Designing an antibody Fv against a Chitinophaga KTSC domain-containing protein

Target sequence: MPSSVIRAYYYDGLHAVLRIVFMSGAIYDYEAVPEAIYRAMKKARSKGTYFNEAIKDKFRFTRYQDK

Starting Fv, with the heavy (VH) and light (VL) chains each numbered sequentially: VH: QVQLVQSGAEVKKPGSSVKVSCKASGGTLRRYAISWVRQAPGQGLEWMGWILFRTGTTNYAQKFQGRVIITADESSNTAYMELNSLKSEDTAVYYCAKYKSPLTNNGEEGDSSNSDIWGQGTMVTVSS VL: DIVLTQTPLSLPVSLGDQASISCRSSQSVDEDDDNNYVHWYLQKPGQSPKLLIYKNSIRNSGVPDRFSGSGSGTDFTLKISRVEAEDLGVYFCSQFSSSKRITFGAGTKLELK

Predicted starting complex, target first:
């Protein structure tokens, strides 16, 4: 995992995919992420801490390289 | 490119059931939902439900709750839609579709797996 | 469920005309989320629907630049700057909300006068 600092995140509710964009520009698409996890991340004081505790290593993902 | 190929046309009697298949080729449906949409002759599009392929999670339109069963078989890369207790107003073309994810545009121009694809449609005629 | 109301239901045109189609949602498509979007499809006779515009304004691959989409909140518009014969057919707006229910507008038939 490059930098753990999160630049942006997006959620596709239809496909249950959570996209995390790190400050490095790396993009990770986490699969089968329940909407409740996404909603909790939105409410978290620290998105990075929430990601490390609830998302990292808990869901399959596809990584996209920077352009 | 993913293609969705549906089973052939069917003629059914009222009260019976129909099961339409939707097989994907040229890619996997693993990360996507498959939606079923019907269109009665001369009418608009009516969403029936979807299945999230990997988990088997379904969501049905209220109108079809209790009559429709949508399933997926990951090993054959095929989704199915079964509609029970057929009536004459169920006469329609039935489409399966994989919708484009809104998670695009951040370097997704070459991602052929994230395309909007519809099957060719399956005509189901319900008549006595 | 979110109701999408399209106007007009029939739009007679001459080739070369500008065309404008409206889609109005009964409520904001996604008030809690960045996914407050409408998508536009064209269905030509005897064919499956094909995606033209997604996320309000982004043209799908291969869609000519004479098609443009706009709007926000509850009001969305598809415009065709110069109608060509291949543009004739039925246009649908749709939404894929975080409520996980998909809806379509009733359609707008673009047809020759």
């Amino acid at each position: 995992m490059p930098s753990s600092v999160i630049r942006a995140y997006y959620y596709d509710g239809l496909h249950a995919v959570l996209r995390i964009v790190f400050m490095s520009g790396a993009i990770y698409d986490y699969e089968a992420v329940p909407e409740a996890i996404y909603r909790a991340m939105k409410k978290a004081r620290s998105k990075g801490t929430y990601f490390n505790e609830a998302i990292k290593d808990k869901f399959r993902f596809t990584r996209y390289q920077d352009k | 490119q993913v293609q969705l190929v549906q089973s052939g046309a069917e003629v059914k009697k009222p009260g019976s059931s129909v099961k339409v298949s939707c097989k994907a080729s040229g890619g996997t449906l693993r990360r996507y939902a498959i939606s079923w949409v019907r269109q009665a002759p001369g009418q608009g599009l009516e969403w029936m439900g979807w299945i999230l392929f990997r988990t088997g999670t379904t969501n049905y339109a209220q109108k079809f709750q209790g009559r429709v069963i949508i399933t997926a078989d990951e090993s054959s890369n095929t989704a199915y839609m079964e509609l029970n207790s057929l009536k004459s107003e169920d006469t329609a073309v039935y489409y399966c579709a994989k919708y484009k994810s809104p998670l695009t545009n951040n370097g997704e121009e070459g991602d052929s797996s994230n395309s909007d694809i519809w099957g060719q449609g399956t005509m189901v005629t319900v008549s006595s | 469920d979110i109701v999408l109301t399209q106007t007009p239901l029939s739009l007679p045109v001459s080739l070369g005309d500008q065309a404008s189609i409206s889609c109005r949602s009964s409520q904001s498509v996604d008030e809690d989320d960045d996914n407050n979007y409408v998508h536009w499809y064209l269905q030509k006779p005897g064919q499956s629907p094909k995606l033209l515009i997604y996320k309000n304004s982004i043209r799908n691959s291969g869609v000519p630049d004479r098609f443009s989409g706009s709007g926000s909140g509850t009001d969305f518009t598809l415009k065709i700057s110069r109608v060509e014969a291949e543009d004739l057919g039925v246009y649908f707006c749709s939404q894929f909300s975080s409520s996980k229910r998909i809806t379509f507008g009733a359609g707008t038939k673009l047809e020759l006068k």

All structures and binding outcomes here are computed predictions, not measurements.

1. Light N35D, in CDR-L1, is computed to be neutral. The asparagine hydrogen-bonds to the backbone of target Y11, whereas the aspartate, which has no hydrogen to donate, only grazes Y11 and D12. That bond appears to contribute little, and the starting design remains the template.

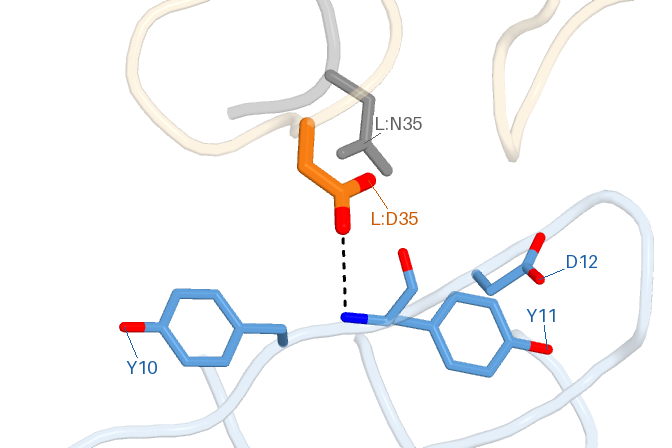
Light N35D near target Y10, Y11 and D12, with the old side chain gray, the new one orange and the target blue. Each close-up shows one of several predicted models, with close polar atoms joined by dashes; the text counts only contacts that most of the models share.

2. Heavy L52R, in CDR-H2, is computed to be favorable. Leucine rests against target H15. Arginine lies against A16 and hydrogen-bonds to the backbone of G13 and L14 in the target's loop, while heavy N105 gains a bond to target R19. A long hydrogen-bond donor probably suits the loop's exposed carbonyls. This variant becomes the template.

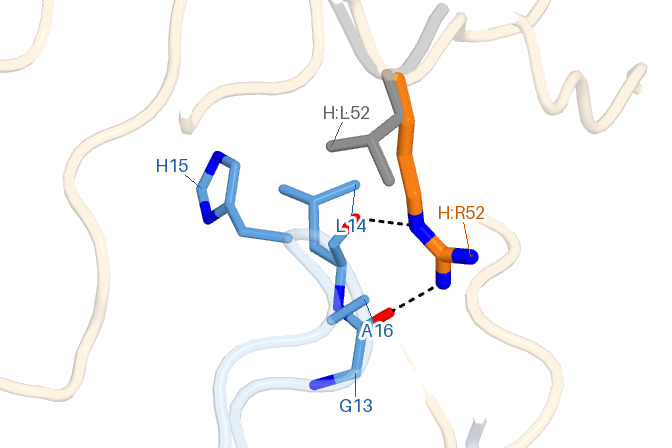
Heavy L52R with target G13, L14, H15 and A16.

3. Heavy P102I and N106L, both in CDR-H3, are together computed to be favorable. Isoleucine keeps proline's contact with target D12 and adds a backbone hydrogen bond to it; unlike proline, it has a backbone NH. Leucine packs against target R19, I27 and Y64, where asparagine had no lasting contact, and plausibly covers nonpolar surface on these strands. Light D32 also comes to rest on target K42, while heavy N105 lets go of R19 and Y64. Neither substitution can be credited alone, and both enter the template.

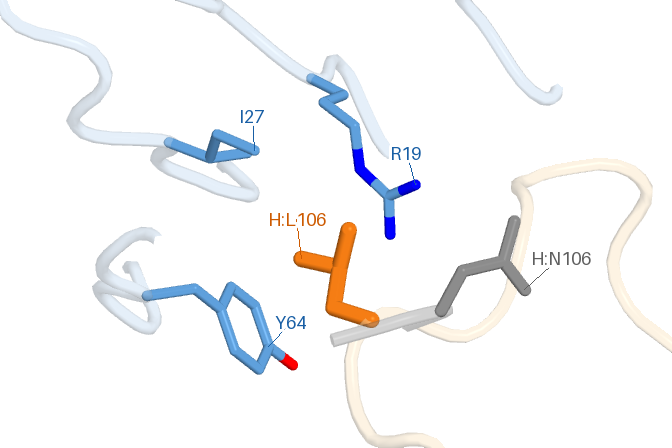
Heavy N106L with target R19, I27 and Y64.

4. For heavy Y99G, in CDR-H3, the computed effect is strongly unfavorable. In the template, the tyrosine packs against target L14 and its backbone bonds to H15. With glycine, no reliable binding arrangement emerges. Removing the ring probably both uncovers L14 and loosens the base of CDR-H3. The tyrosine stays.

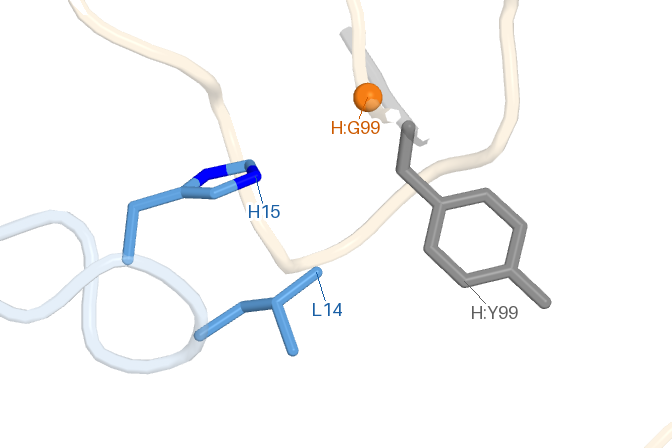
Heavy Y99G with target L14 and H15, the variant overlaid on the earlier design's pose.

5. Light D32Y and S99A are computed to be unfavorable as a pair. In CDR-L1, the aspartate forms salt bridges with target R39 and K42; tyrosine lies against these residues and K43 but offers no opposite charge. In CDR-L3, alanine loses serine's hydrogen bond to target E35. Heavy T104 also loses its backbone bond to target R19. The added packing apparently fails to repay the polar losses, and the template is unchanged.

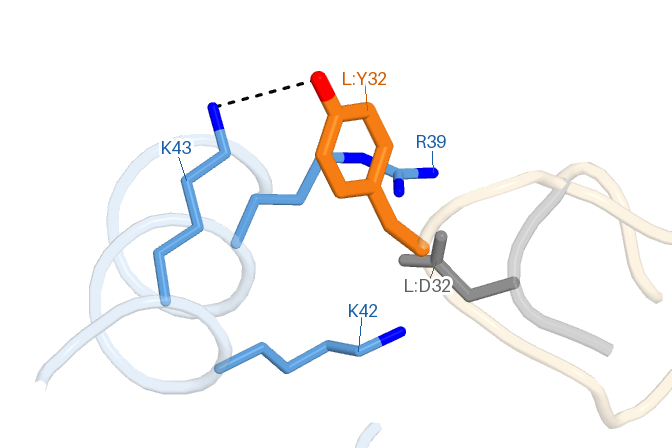
Light D32Y with target R39, K42 and K43.

6. The combination of heavy R31N, R52Y and L103N is computed to be highly unfavorable. The model cannot place this variant with confidence, so only the old contacts can guide us. Heavy R31, in CDR-H1, pairs with target D29 and E31; heavy R52 bonds to the target's loop; and heavy L103, in CDR-H3, nestles among target Y10, D12, V17 and R19. Two charges and a hydrophobic contact go at once, so no single cause can be assigned. All three substitutions are dropped.

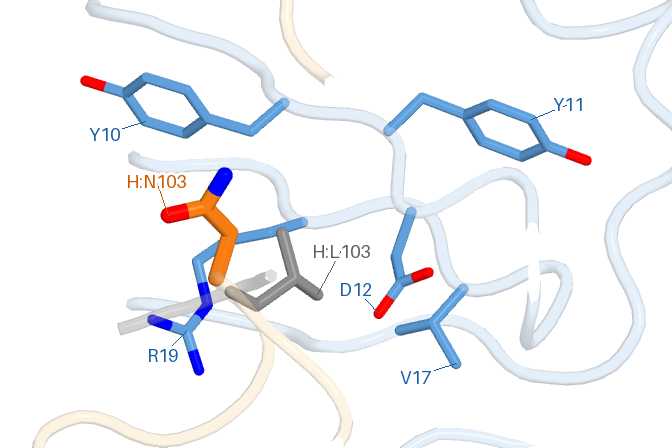
Heavy L103N with target Y10, Y11, D12, V17 and R19.

7. Heavy R31Y with L106Y gives an unfavorable computed result. Tyrosine at 31 still touches target E31 but cannot form arginine's salt bridges to D29 and E31. Tyrosine at 106 keeps only target I27 of leucine's three partners, losing R19 and Y64. The lost charge, a poorer fit of the flat ring, or both may be responsible. The template stands.

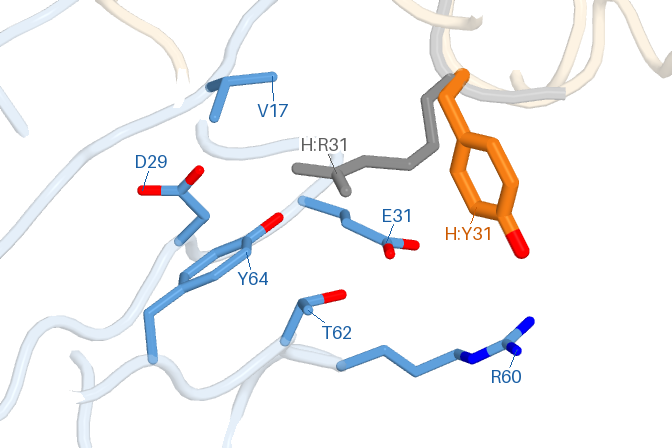
Heavy R31Y with target V17, D29, E31, R60, T62 and Y64.

8. Heavy R30S, Y99G and K100P are computed to be strongly unfavorable. Serine removes a positive CDR-H1 charge near target R60, glycine gives up the contacts with L14 and H15, and proline replaces a lysine that only brushed H15. None of the new residues holds a contact. The Fv shifts, bringing heavy A33 and W50 against target H15 and breaking heavy R31's salt bridges. Given trial 4, Y99G could suffice to explain the result. Nothing is carried forward.

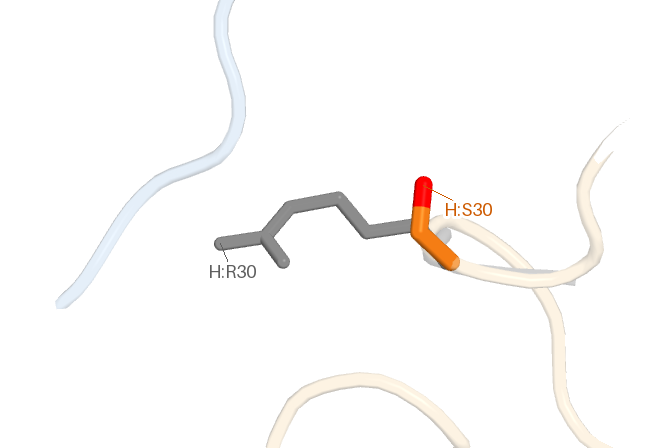
Heavy R30S, with the old binder overlaid on the new pose and no target residue near enough to show.

9. Heavy E109S, in CDR-H3, makes no appreciable computed difference. The glutamate has no stable partner, and serine just skims target Y64. Light D32 loses its salt bridge to target K42 without evident cost, suggesting that this pairing is dispensable. The template keeps its glutamate.

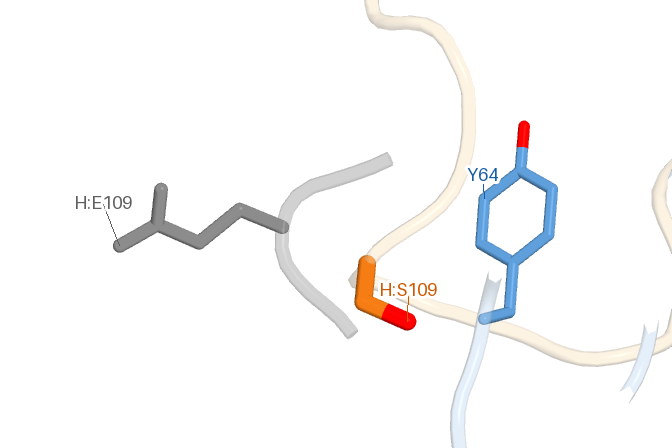
Heavy E109S near target Y64, with the old binder overlaid on the new pose.

10. Together, heavy Y32E and I102V are computed to be unfavorable. The CDR-H1 tyrosine packs against target H15, which glutamate hardly reaches. Valine still touches target D12, but the backbone hydrogen bond is gone. The Fv moves, losing the heavy R31 bridge to target D29 and the heavy T104 bond to R19. The larger side chains may help hold it in register, and both are retained.

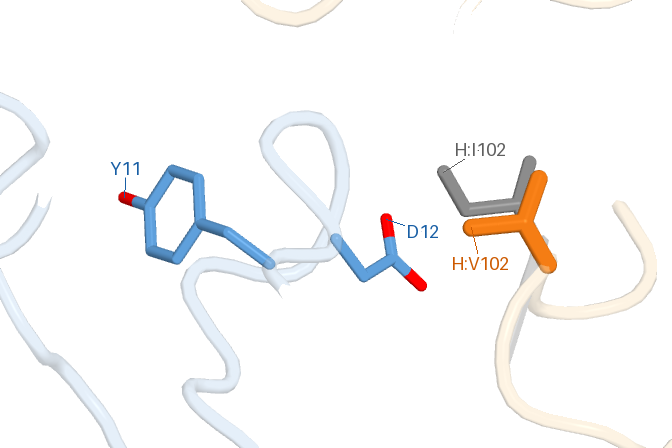
Heavy I102V with target Y11 and D12.

11. Heavy G110D, in CDR-H3, is computed to be neutral. Neither residue makes a persistent contact with the target, which may be why the added charge is tolerated. Light I102 gains contact with target L14, to no clear benefit. The template does not change.

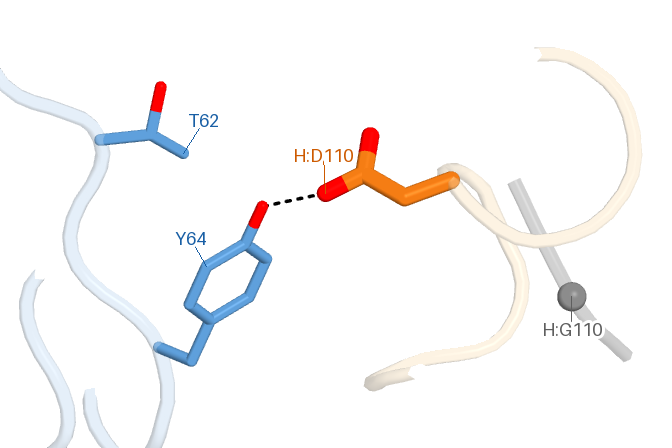
Heavy G110D near target T62 and Y64, with the old binder overlaid on the new pose.

12. Three CDR-H3 substitutions, heavy Y99N, S101D and G107L, are jointly computed to be unfavorable. Asparagine touches target H15 but loses tyrosine's cover of L14. Aspartate trades serine's hydrogen bond with target D12 for a salt bridge with R19, and comes near the like charge of D29. Leucine reaches target I27, where glycine had no steady contact. The Fv is displaced, and heavy R31 leaves target E31 and approaches the positive R19. The new contacts seem to come at the expense of the original fit, so the template is kept.

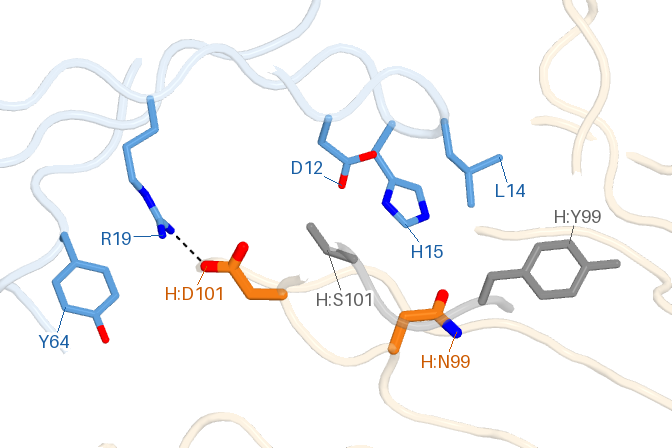
Heavy S101D and Y99N with target D12, L14, H15, R19 and Y64.

13. Heavy R30F with L103V is computed to be very unfavorable. Phenylalanine removes the like charge near target R60 but finds no partner. The shorter valine keeps only target D12, losing leucine's contacts with Y10, V17 and R19. Again the Fv shifts and heavy R31 loses its salt bridges. An underfilled site at 103 is a plausible cause, although the two substitutions are not separated. Neither is adopted.

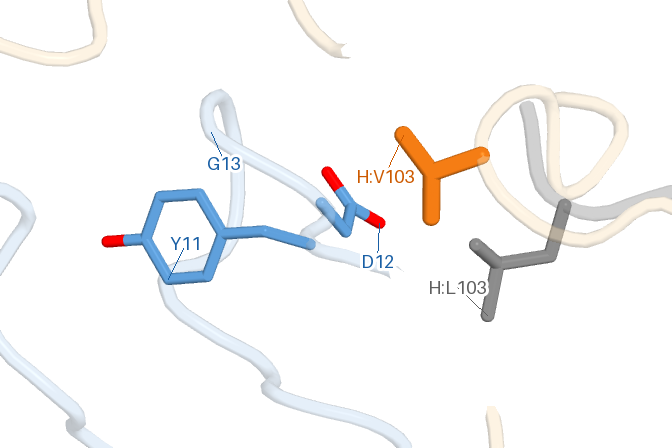
Heavy L103V with target Y11, D12 and G13, the old binder overlaid on the new pose.

14. The computed outcome for heavy A33G and T104S is unfavorable. In CDR-H1, alanine's methyl group touches target L14, whereas glycine only grazes H15. In CDR-H3, serine preserves threonine's backbone bond to target R19. Light S98 gains contacts with target G13 and E35. The lost packing on L14 is the more visible explanation, though either substitution could add flexibility. The template stays as it is.

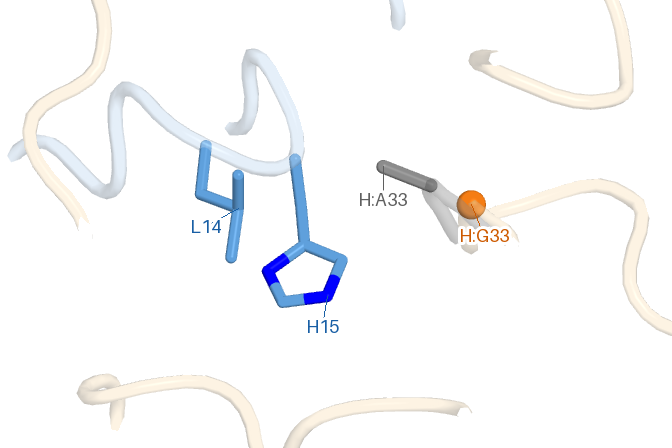
Heavy A33G with target L14 and H15.

15. Heavy R30S and Y99G, joined by light E31P in CDR-L1, are computed to be strongly unfavorable. No dependable bound structure is obtained. In the template, light E31 has no regular partner and heavy R30 sits near target R60, while heavy Y99 engages L14 and H15. Since Y99G is so costly alone, we learn little about the other two. The variant is set aside.

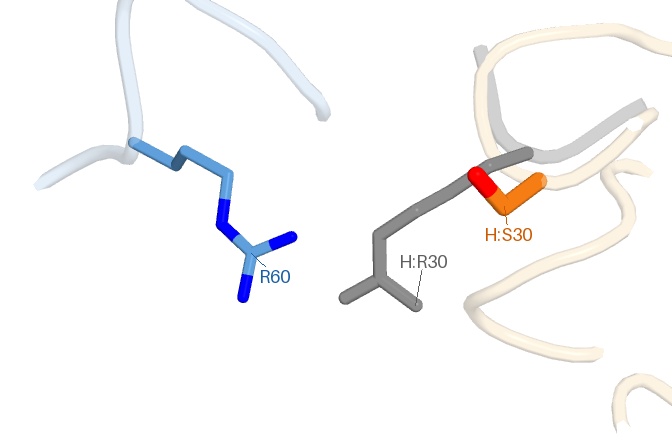
Heavy R30S near target R60, the variant overlaid on the earlier design's pose.

16. Heavy S101T and L103F with light D30G are computed to be unfavorable. Threonine touches target D12 without serine's hydrogen bond. Phenylalanine keeps target Y10, D12 and R19 but exchanges V17 for Y11. Glycine removes a CDR-L1 salt bridge to target R39. The Fv repositions, and heavy R31 loses its bridge to target D29. Extra bulk in CDR-H3 may disturb the fit, but the lost light-chain charge could also matter. The template is retained.

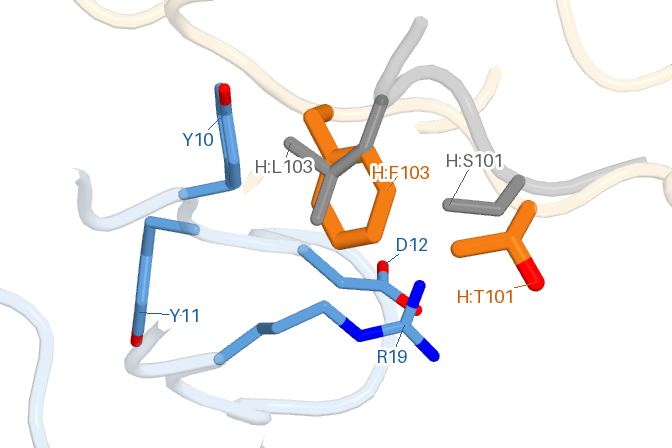
Heavy L103F and S101T with target Y10, Y11, D12 and R19, the old binder overlaid on the new pose.

17. Heavy E108G and E109S with light R101T are computed to be favorable. In CDR-H3, E108 only brushes target K67; none of the other old or new residues, including those at light 101 in CDR-L3, makes a steady contact. Elsewhere, light N35 and F96 gain contacts with target G13. Light D32 and D34 lose their salt bridges to target K42, and D32 makes a backbone bond to it instead. Direct contacts do not explain the gain, which may reflect the loops resettling. E109S alone was neutral in trial 9, and all three now enter the template.

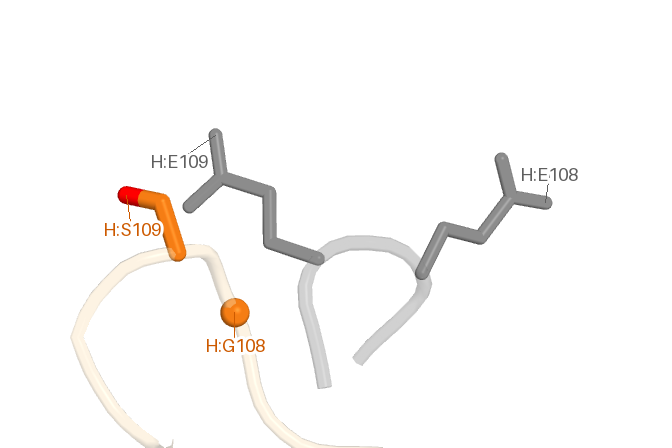
Heavy E108G and E109S, with the old binder overlaid on the new pose and no target residue within drawing range.

18. Heavy A33E, R52Q and D111A are computed to be highly unfavorable. Glutamate touches target H15 but loses alanine's packing on L14 and backbone bond to H15. Glutamine barely reaches target H15 and A16, without arginine's bonds to G13 and L14. Alanine at 111, in CDR-H3, loses a hydrogen bond to target Y64. Heavy R30 and R31 also lose contacts with target E31. A weakened hold on the target's loop is a likely contributor, and the template is unchanged.

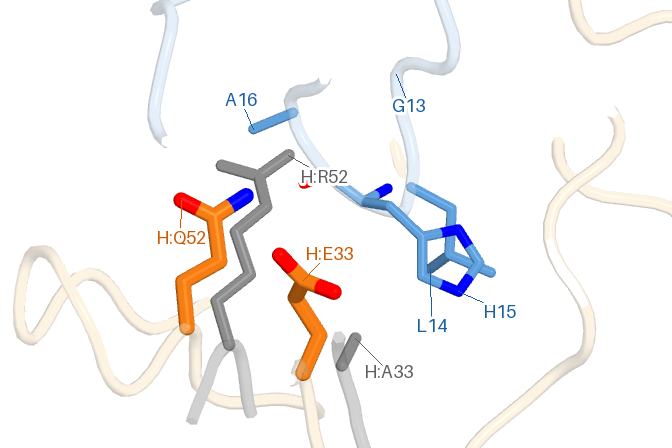
Heavy R52Q and A33E with target G13, L14, H15 and A16.

The best design overall comes from trial 17 and carries heavy L52R, P102I, N106L, E108G and E109S, plus light R101T. It is computed to be far more favorable than the start, with moderate confidence in the modelled interface.

Final sequence: VH: QVQLVQSGAEVKKPGSSVKVSCKASGGTLRRYAISWVRQAPGQGLEWMGWIRFRTGTTNYAQKFQGRVIITADESSNTAYMELNSLKSEDTAVYYCAKYKSILTNLGGSGDSSNSDIWGQGTMVTVSS VL: DIVLTQTPLSLPVSLGDQASISCRSSQSVDEDDDNNYVHWYLQKPGQSPKLLIYKNSIRNSGVPDRFSGSGSGTDFTLKISRVEAEDLGVYFCSQFSSSKTITFGAGTKLELK

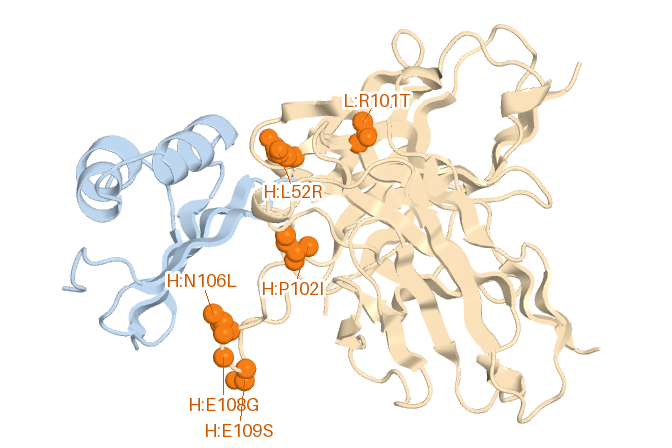
The final complex, with the target pale blue, the binder pale orange and side chains that differ from the start as orange spheres.

The predictions favor a binder that encloses the target's G13 to H15 loop. Single substitutions give the clearest evidence: an aromatic residue at heavy 99 to cover L14, and arginine at heavy 52 to bond to the loop's backbone. Heavy Y32, A33 and W50 and light F96 complete the enclosure.

The remaining preferences are inferred from combined substitutions. Along the target's strands, the predictions favor aliphatic side chains of the appropriate size: leucine at heavy 103 against Y10, D12, V17 and R19, leucine at heavy 106 against R19, I27 and Y64, and isoleucine at heavy 102 against D12. A small serine at heavy 101 supplies a hydrogen bond to D12, and the target's acidic D29 and E31 suit arginine at heavy 31.

The predictions disfavor glycine at heavy 99, along with combinations that remove either key arginine, shrink or enlarge heavy L103, or introduce acids at heavy 32, 33 or 101. Removing the like charge at heavy 30 never comes with a gain, and in the final design that arginine pairs with target E31. Heavy 109 and 110 and light 35 tolerate the changes tried, and salt bridges to target K42 appear optional. New contacts are best avoided when they pull the Fv away from its hold on the loop and the acidic pair.